The target is a Sel1 repeat protein from Hyphomicrobiales: MARFELLDPEMATAGSTSGSASGDILFEMGLRCASGRNGKIDLVSAHMYFNLADRNGAEDAAYHRQEVASQMTKSDVAKALRAARDWLTLH

The starting binder is a nanobody, numbered sequentially along its chain: EVQLVESGGGLVQPGRSLTLSCAASGFTVSLNIMGWYRQAPGKQRELVAAIFGENTLYADSVKGRFTISRDNAKNSIYLQMNSLRPEDTALYYCAAFLLVEKPPYWGQGTQVTVSS

The predicted pose of the binder on its target:
Amino acid sequence: MARFELLDPEMATAGSTSGSASGDILFEMGLRCASGRNGKIDLVSAHMYFNLADRNGAEDAAYHRQEVASQMTKSDVAKALRAARDWLTLH
Amino acid sequence: EVQLVESGGGLVQPGRSLTLSCAASGFTVSLNIMGWYRQAPGKQRELVAAIFGENTLYADSVKGRFTISRDNAKNSIYLQMNSLRPEDTALYYCAAFLLVEKPPYWGQGTQVTVSS
Repeated sequence: MARFELLDPEMATAGSTSGSASGDILFEMGLRCASGRNGKIDLVSAHMYFNLADRNGAEDAAYHRQEVASQMTKSDVAKALRAARDWLTLH
Repeated sequence: EVQLVESGGGLVQPGRSLTLSCAASGFTVSLNIMGWYRQAPGKQRELVAAIFGENTLYADSVKGRFTISRDNAKNSIYLQMNSLRPEDTALYYCAAFLLVEKPPYWGQGTQVTVSS
């Protein structure tokens, strides 16, 4: 039964990556939102995903968060920061 | 108590379809990152698909063939696998990422075998 205590060194996605598995997933979702691949560009979501990815150990997330922020209004940045904060508060 | 229960695995012929299910308890699926991983013999466990909010992510090897979905009323996620190939043979795991910077919770896995 692989629930709370399954902590093998590769259960975090076995890639031997230095980041966490959730960080990697969040980072990739941020990239997709920022590029608009398979949809429209959504910089507010991209910023939120990069923020959460950074907090979960994705090394390049802070850089990408700042890059999308440079293309956003202050109002949109505030929306993204609130969304990230709301997610963190619920968890 | 967090529990993840996978089902739907089996033996199928190439080109056919299969749907995997993961029923979750102890947390709300819609509020968390959920994923499907797989591990073939002698290989590392790899991400197949993930869902969080309204966004999904797929491994390149399954894009266009597999679809992850979520049913909030049943607190469950699914993996629809179409156009199955022998290289999709693996033990498939449901994963829940419930804690910041911690490993995910895993189900027991369900075997999918694709053979001609």

None of these binders has been made or assayed, so every structure and binding effect is a prediction.

How would you describe the impact on binding of I to H at binder position 33? Strongly negative, most likely. I33, in the CDR1 loop, rests against the target's helical residues S22, I25 and L26. With histidine, no reliable complex emerges, which suggests that a polar ring suits this largely greasy patch poorly.

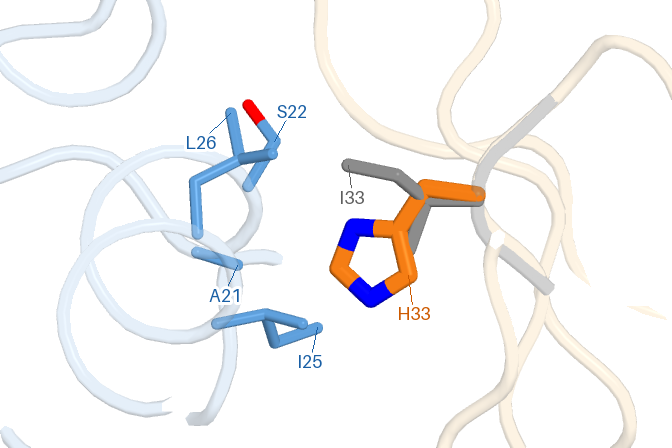
I to H at position 33, overlaid on the earlier pose, with the old side chain gray, the new one orange and target residues including S22, I25 and L26 blue. Here and below, any dashes link polar atoms that lie close in one sampled model; the text goes by what most predictions agree on, which may be fewer bonds.

Assume I to Y at position 33, N to V at 55, E to Y at 101 and P to V at 104 are introduced together. Is binding predicted to drop? Yes, sharply, and the binder's placement becomes uncertain. Besides replacing I33, this candidate removes the CDR2 amide that hydrogen-bonds to target Y49 and alters CDR3, where E101 meets target N56. No single substitution can be blamed.

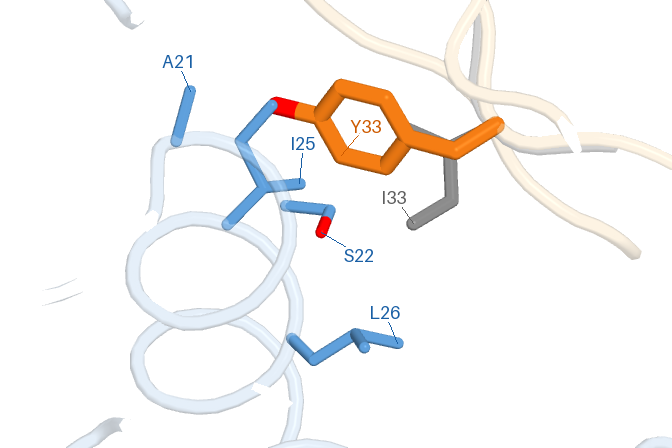
I to Y at position 33, overlaid on the earlier pose beside target A21, S22, I25 and L26.

Say we engineer L to A at position 57 into the binder. Gain, loss, or no real change in binding? A predicted loss. L57, in CDR2, lies against target I25, E28 and R32. Alanine is probably too short to cover that surface, and the candidate has no dependable binding geometry.

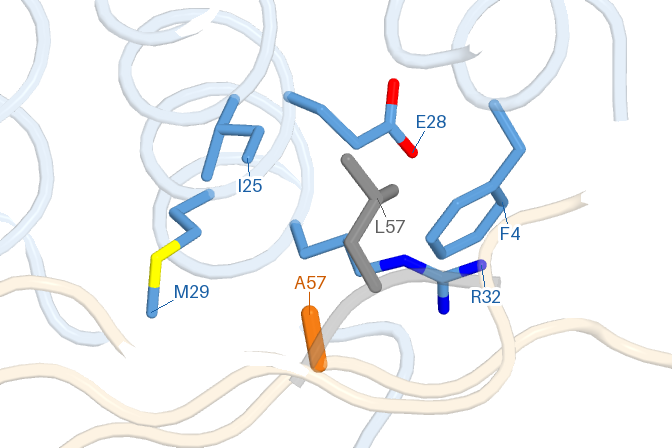
L to A at position 57, with target I25, E28, M29 and R32.

What impact would L to K at position 57 have on binding? Negative, most likely. Lysine could in principle pair with target E28, but it also brings positive charge near target R32 and gives up leucine's branched surface against target I25. This remains an inference, since the modelled complex is unreliable.

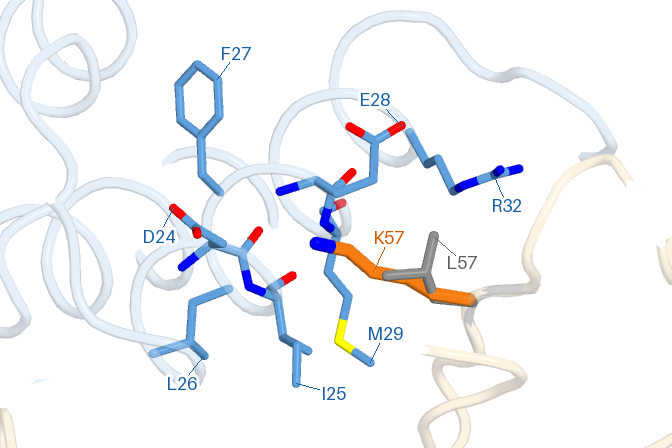
L to K at position 57, overlaid on the earlier pose near target I25, E28 and R32.

Suppose N to W at position 55 is introduced. Is binding predicted to drop? Yes, it is. The binder's N55 touches target M29 and hydrogen-bonds to target Y49. Tryptophan may be too bulky to keep that arrangement, though there is no trustworthy structure to confirm it.

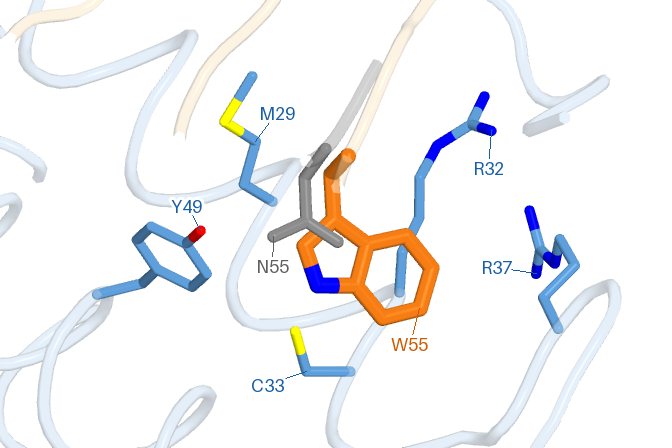
N to W at position 55, with target M29, R32, C33 and Y49.

Say we combine F to Y at position 52, T to V at 56, P to I at 103 and Y to F at 105. Gain, loss, or no real change? A predicted loss, with no settled placement. The binder's F52, in CDR2, nestles among target L26, M29, Y49 and W87, where an added hydroxyl could be costly to bury. The other positions have little or no steady contact, but their substitutions may contribute too.

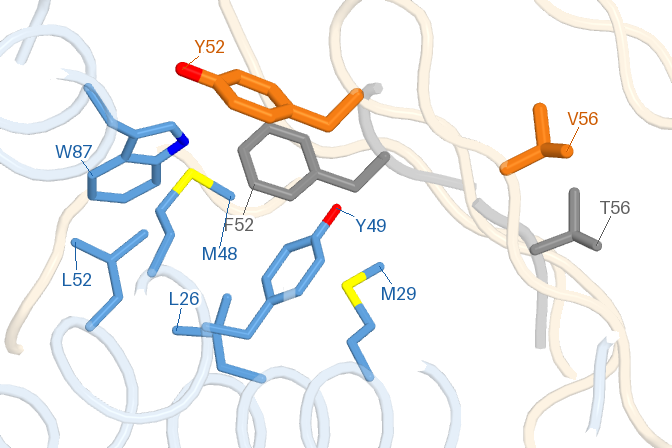
F to Y at position 52 and T to V at 56, with target L26, M29, Y49 and W87.

How would you describe the joint impact of I to L at position 33, F to P at 52, F to G at 97 and E to R at 101? Very negative, most likely. The candidate loses both the F52 ring and the CDR3 ring of F97, which lies on target A21, S22 and I25. Proline and glycine may also reshape the loops. Without a credible complex or separate substitutions, the cause stays open.

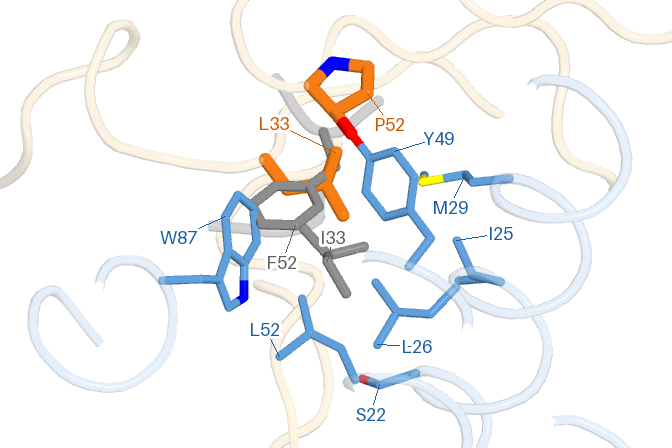
F to P at position 52 and I to L at 33, with target I25, L26, Y49 and W87.

Assume F to S at position 97 is introduced alone. Is binding predicted to drop? No, it's predicted to rise. Serine trades the ring's packing for a hydrogen bond to target S22, and the binder shifts. Its F52 now reaches target L52, and its L99 reaches target W87, although hydrogen bonds from L31 and N32 to target H91, and from E101 to target N56, disappear. The smaller side chain may allow a snugger hydrophobic fit elsewhere. This becomes the best design so far.

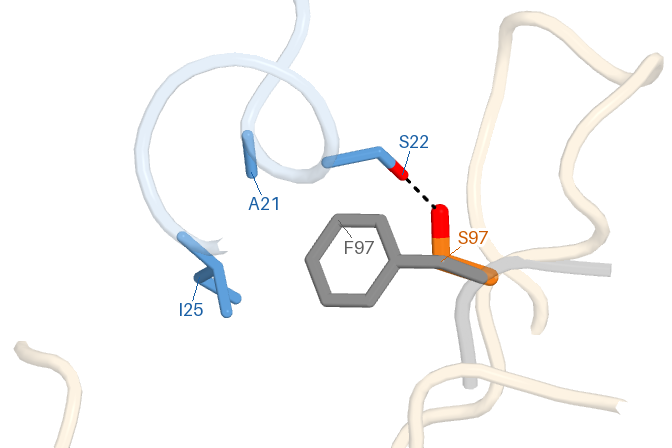
F to S at position 97, with target A21, S22 and I25.

Say we add A to W at position 59, L to D at 98, V to S at 100 and E to R at 101. Gain, loss, or no real change? A predicted gain. None of the replaced residues steadily touches the target in the best design so far. Now W59, in CDR2, meets target F4, while in CDR3 the backbones of D98 and S100 hydrogen-bond to target S22 and N56, respectively. R101 lies against target S20 and N56 and bonds to the backbone of target R55, and the binder's L99 picks up target L26. The credit belongs to the group, and all four are carried forward.

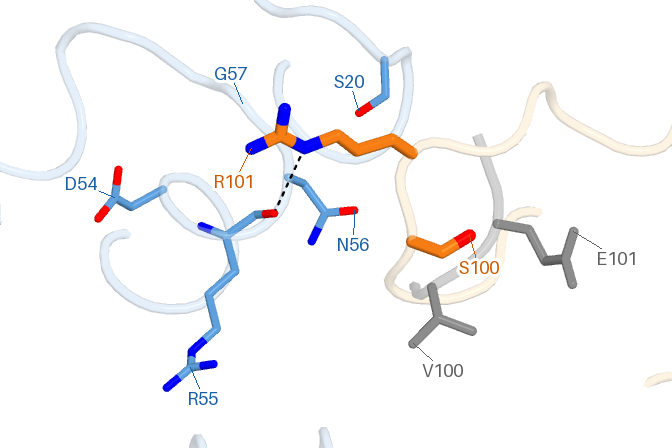
E to R at position 101 and V to S at 100 near target S20, R55 and N56, with the old binder overlaid on the new pose.

What impact would Y to F at position 58 have on binding? Negligible, most likely. This CDR2 tyrosine only grazes target F4 and R32, and phenylalanine still brushes R32, so the hydroxyl appears to matter little. The best design so far keeps Y58.

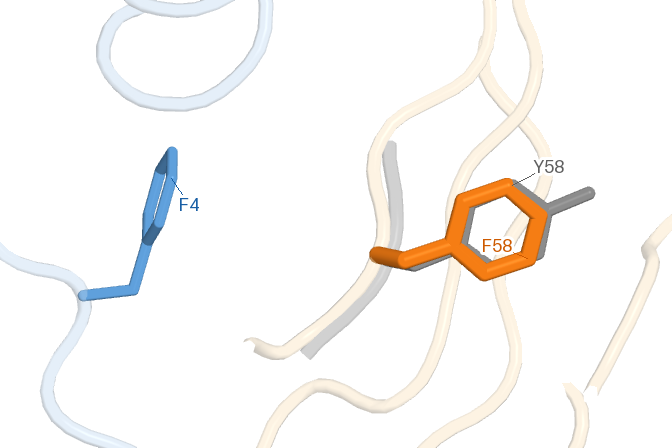
Y to F at position 58, with target F4.

Suppose N to F at position 32, I to Q at 33, G to W at 53 and N to Y at 55 arrive together. Is binding predicted to drop? Yes, steeply, leaving no convincing complex. The binder's N32 has no steady contact and its G53 only skims target W87, but large rings there could crowd the loops. Making position 33 polar or disturbing the bond from N55 to target Y49 could equally be responsible.

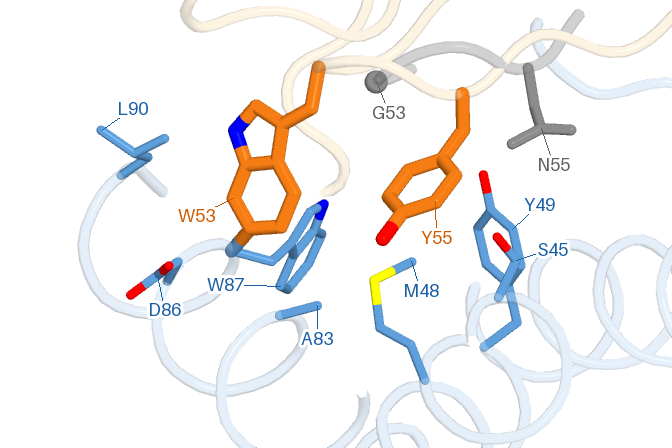
N to Y at position 55 and G to W at 53, with target M48, Y49, W87 and L90.

Say we engineer in F to V at position 52. Gain, loss, or no real change? A large predicted loss. The binder's F52 spans target L26, M29, Y49, L52 and W87, with its backbone bonded to Y49. Valine is hydrophobic too, but probably cannot fill that space, and the candidate cannot be placed with confidence.

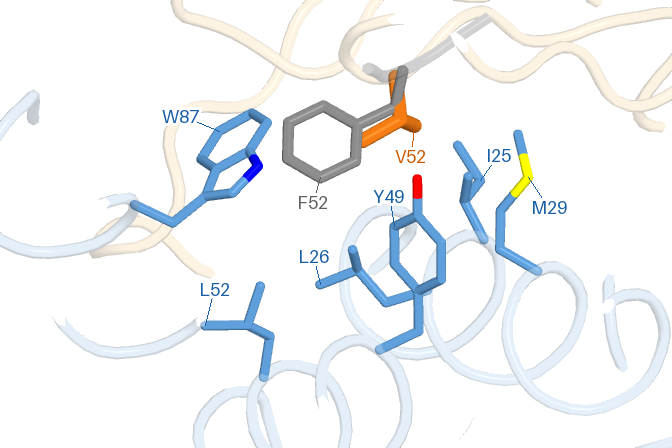
F to V at position 52, with target L26, M29, Y49, L52 and W87.

How would you describe the impact of P to L at position 104? Negative, most likely. Either CDR3 residue touches target A21, but with leucine the binder shifts, losing the hydrogen bonds from D98 to target S22 and from R101 to target R55. Proline's rigidity may help hold the loop where those bonds can form.

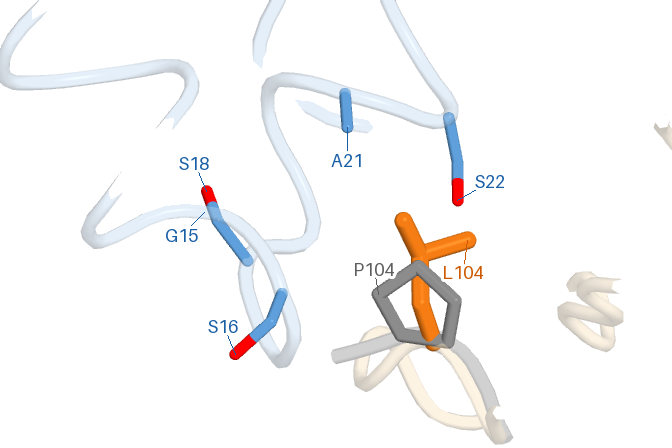
P to L at position 104, with target S18, A21 and S22.

Assume L to I at position 31 is introduced. Is binding predicted to drop? No, it's predicted to rise. L31, in CDR1, leans on target L90. Isoleucine keeps that contact, adds packing against target H91 and restores the backbone hydrogen bond to it. Branching closer to the backbone may seat the residue better, and the substitution joins the best design so far.

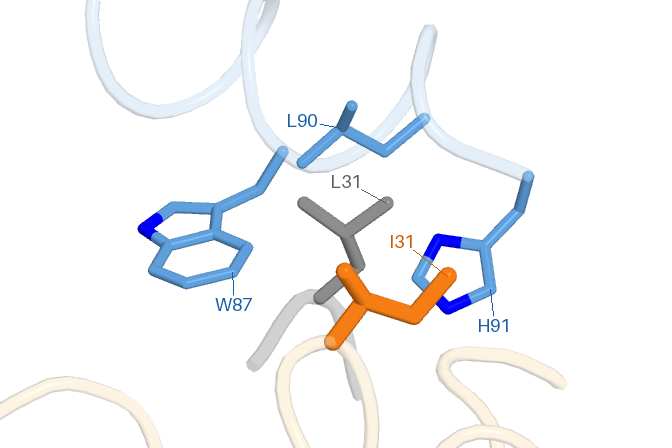
L to I at position 31, with target W87, L90 and H91.

Say we make I to L at position 33 on its own. Gain, loss, or no real change? A predicted loss. Leucine still touches target S22 and I25 but misses L26, and the binder's L99 loses target L26 and W87. A new hydrogen bond from R101 to the backbone of target D54 apparently cannot compensate. Shape seems to matter here as well as hydrophobicity.

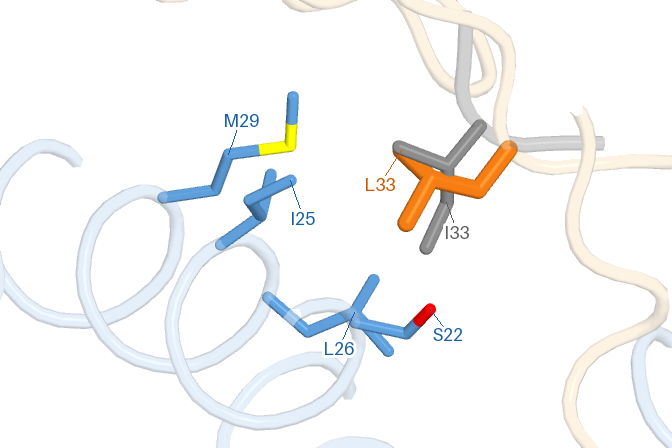
I to L at position 33, with target S22, I25, L26 and M29.

What impact would G to D at position 53 have on binding? Negative, most likely. Aspartate presses on target W87, which the CDR2 glycine only skims, and the binder's I31 reaches W87 too. However, its F52 loses target L52. That loss, or the cost of partly burying a charge beside an aromatic ring, may outweigh the added packing.

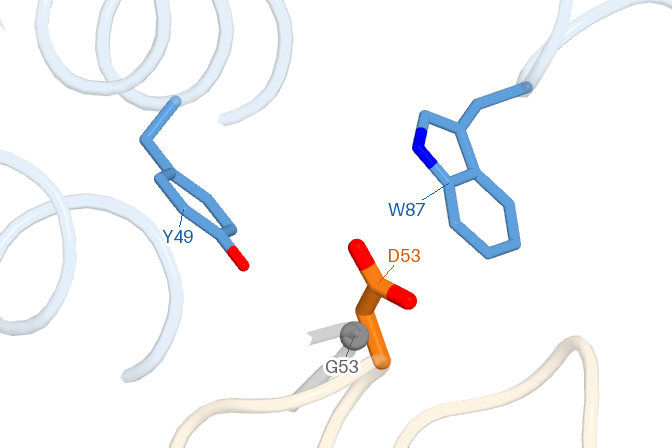
G to D at position 53, with target Y49 and W87.

Which design comes out best overall? It combines L to I at position 31, A to W at 59, F to S at 97, L to D at 98, V to S at 100 and E to R at 101. It is predicted to bind far better than the starting nanobody, with moderate confidence in the modelled interface.

Its sequence is: EVQLVESGGGLVQPGRSLTLSCAASGFTVSINIMGWYRQAPGKQRELVAAIFGENTLYWDSVKGRFTISRDNAKNSIYLQMNSLRPEDTALYYCAASDLSRKPPYWGQGTQVTVSS

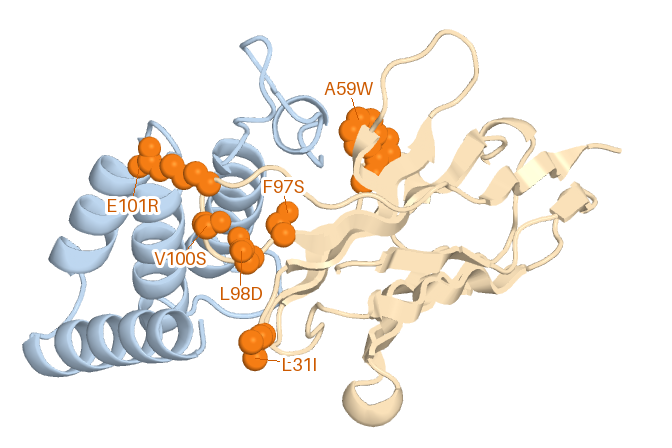
The whole final complex, with the target pale blue, the binder pale orange and side chains that differ from the start as orange spheres.

So what does this target want from a binder? The predictions favor a closely fitted hydrophobic core against its helices: phenylalanine at binder position 52 among target L26, M29, Y49, L52 and W87, isoleucine at 33 on target S22, I25 and L26, and leucine at 57 along target I25, E28, M29 and R32. Beside that core, they favor asparagine at 55 bonding to target Y49 and isoleucine at 31 against target L90 and H91.

In CDR3, they favor a small serine at 97 and proline at 104. The binder's D98, S100 and R101, which hydrogen-bond around target S22, R55 and N56, are supported only as a group with W59 on target F4. They argue against shrinking binder positions 52 or 57, making 33 polar or changing its branching, putting a bulky ring at 55, and placing aspartate at 53 or lysine at 57.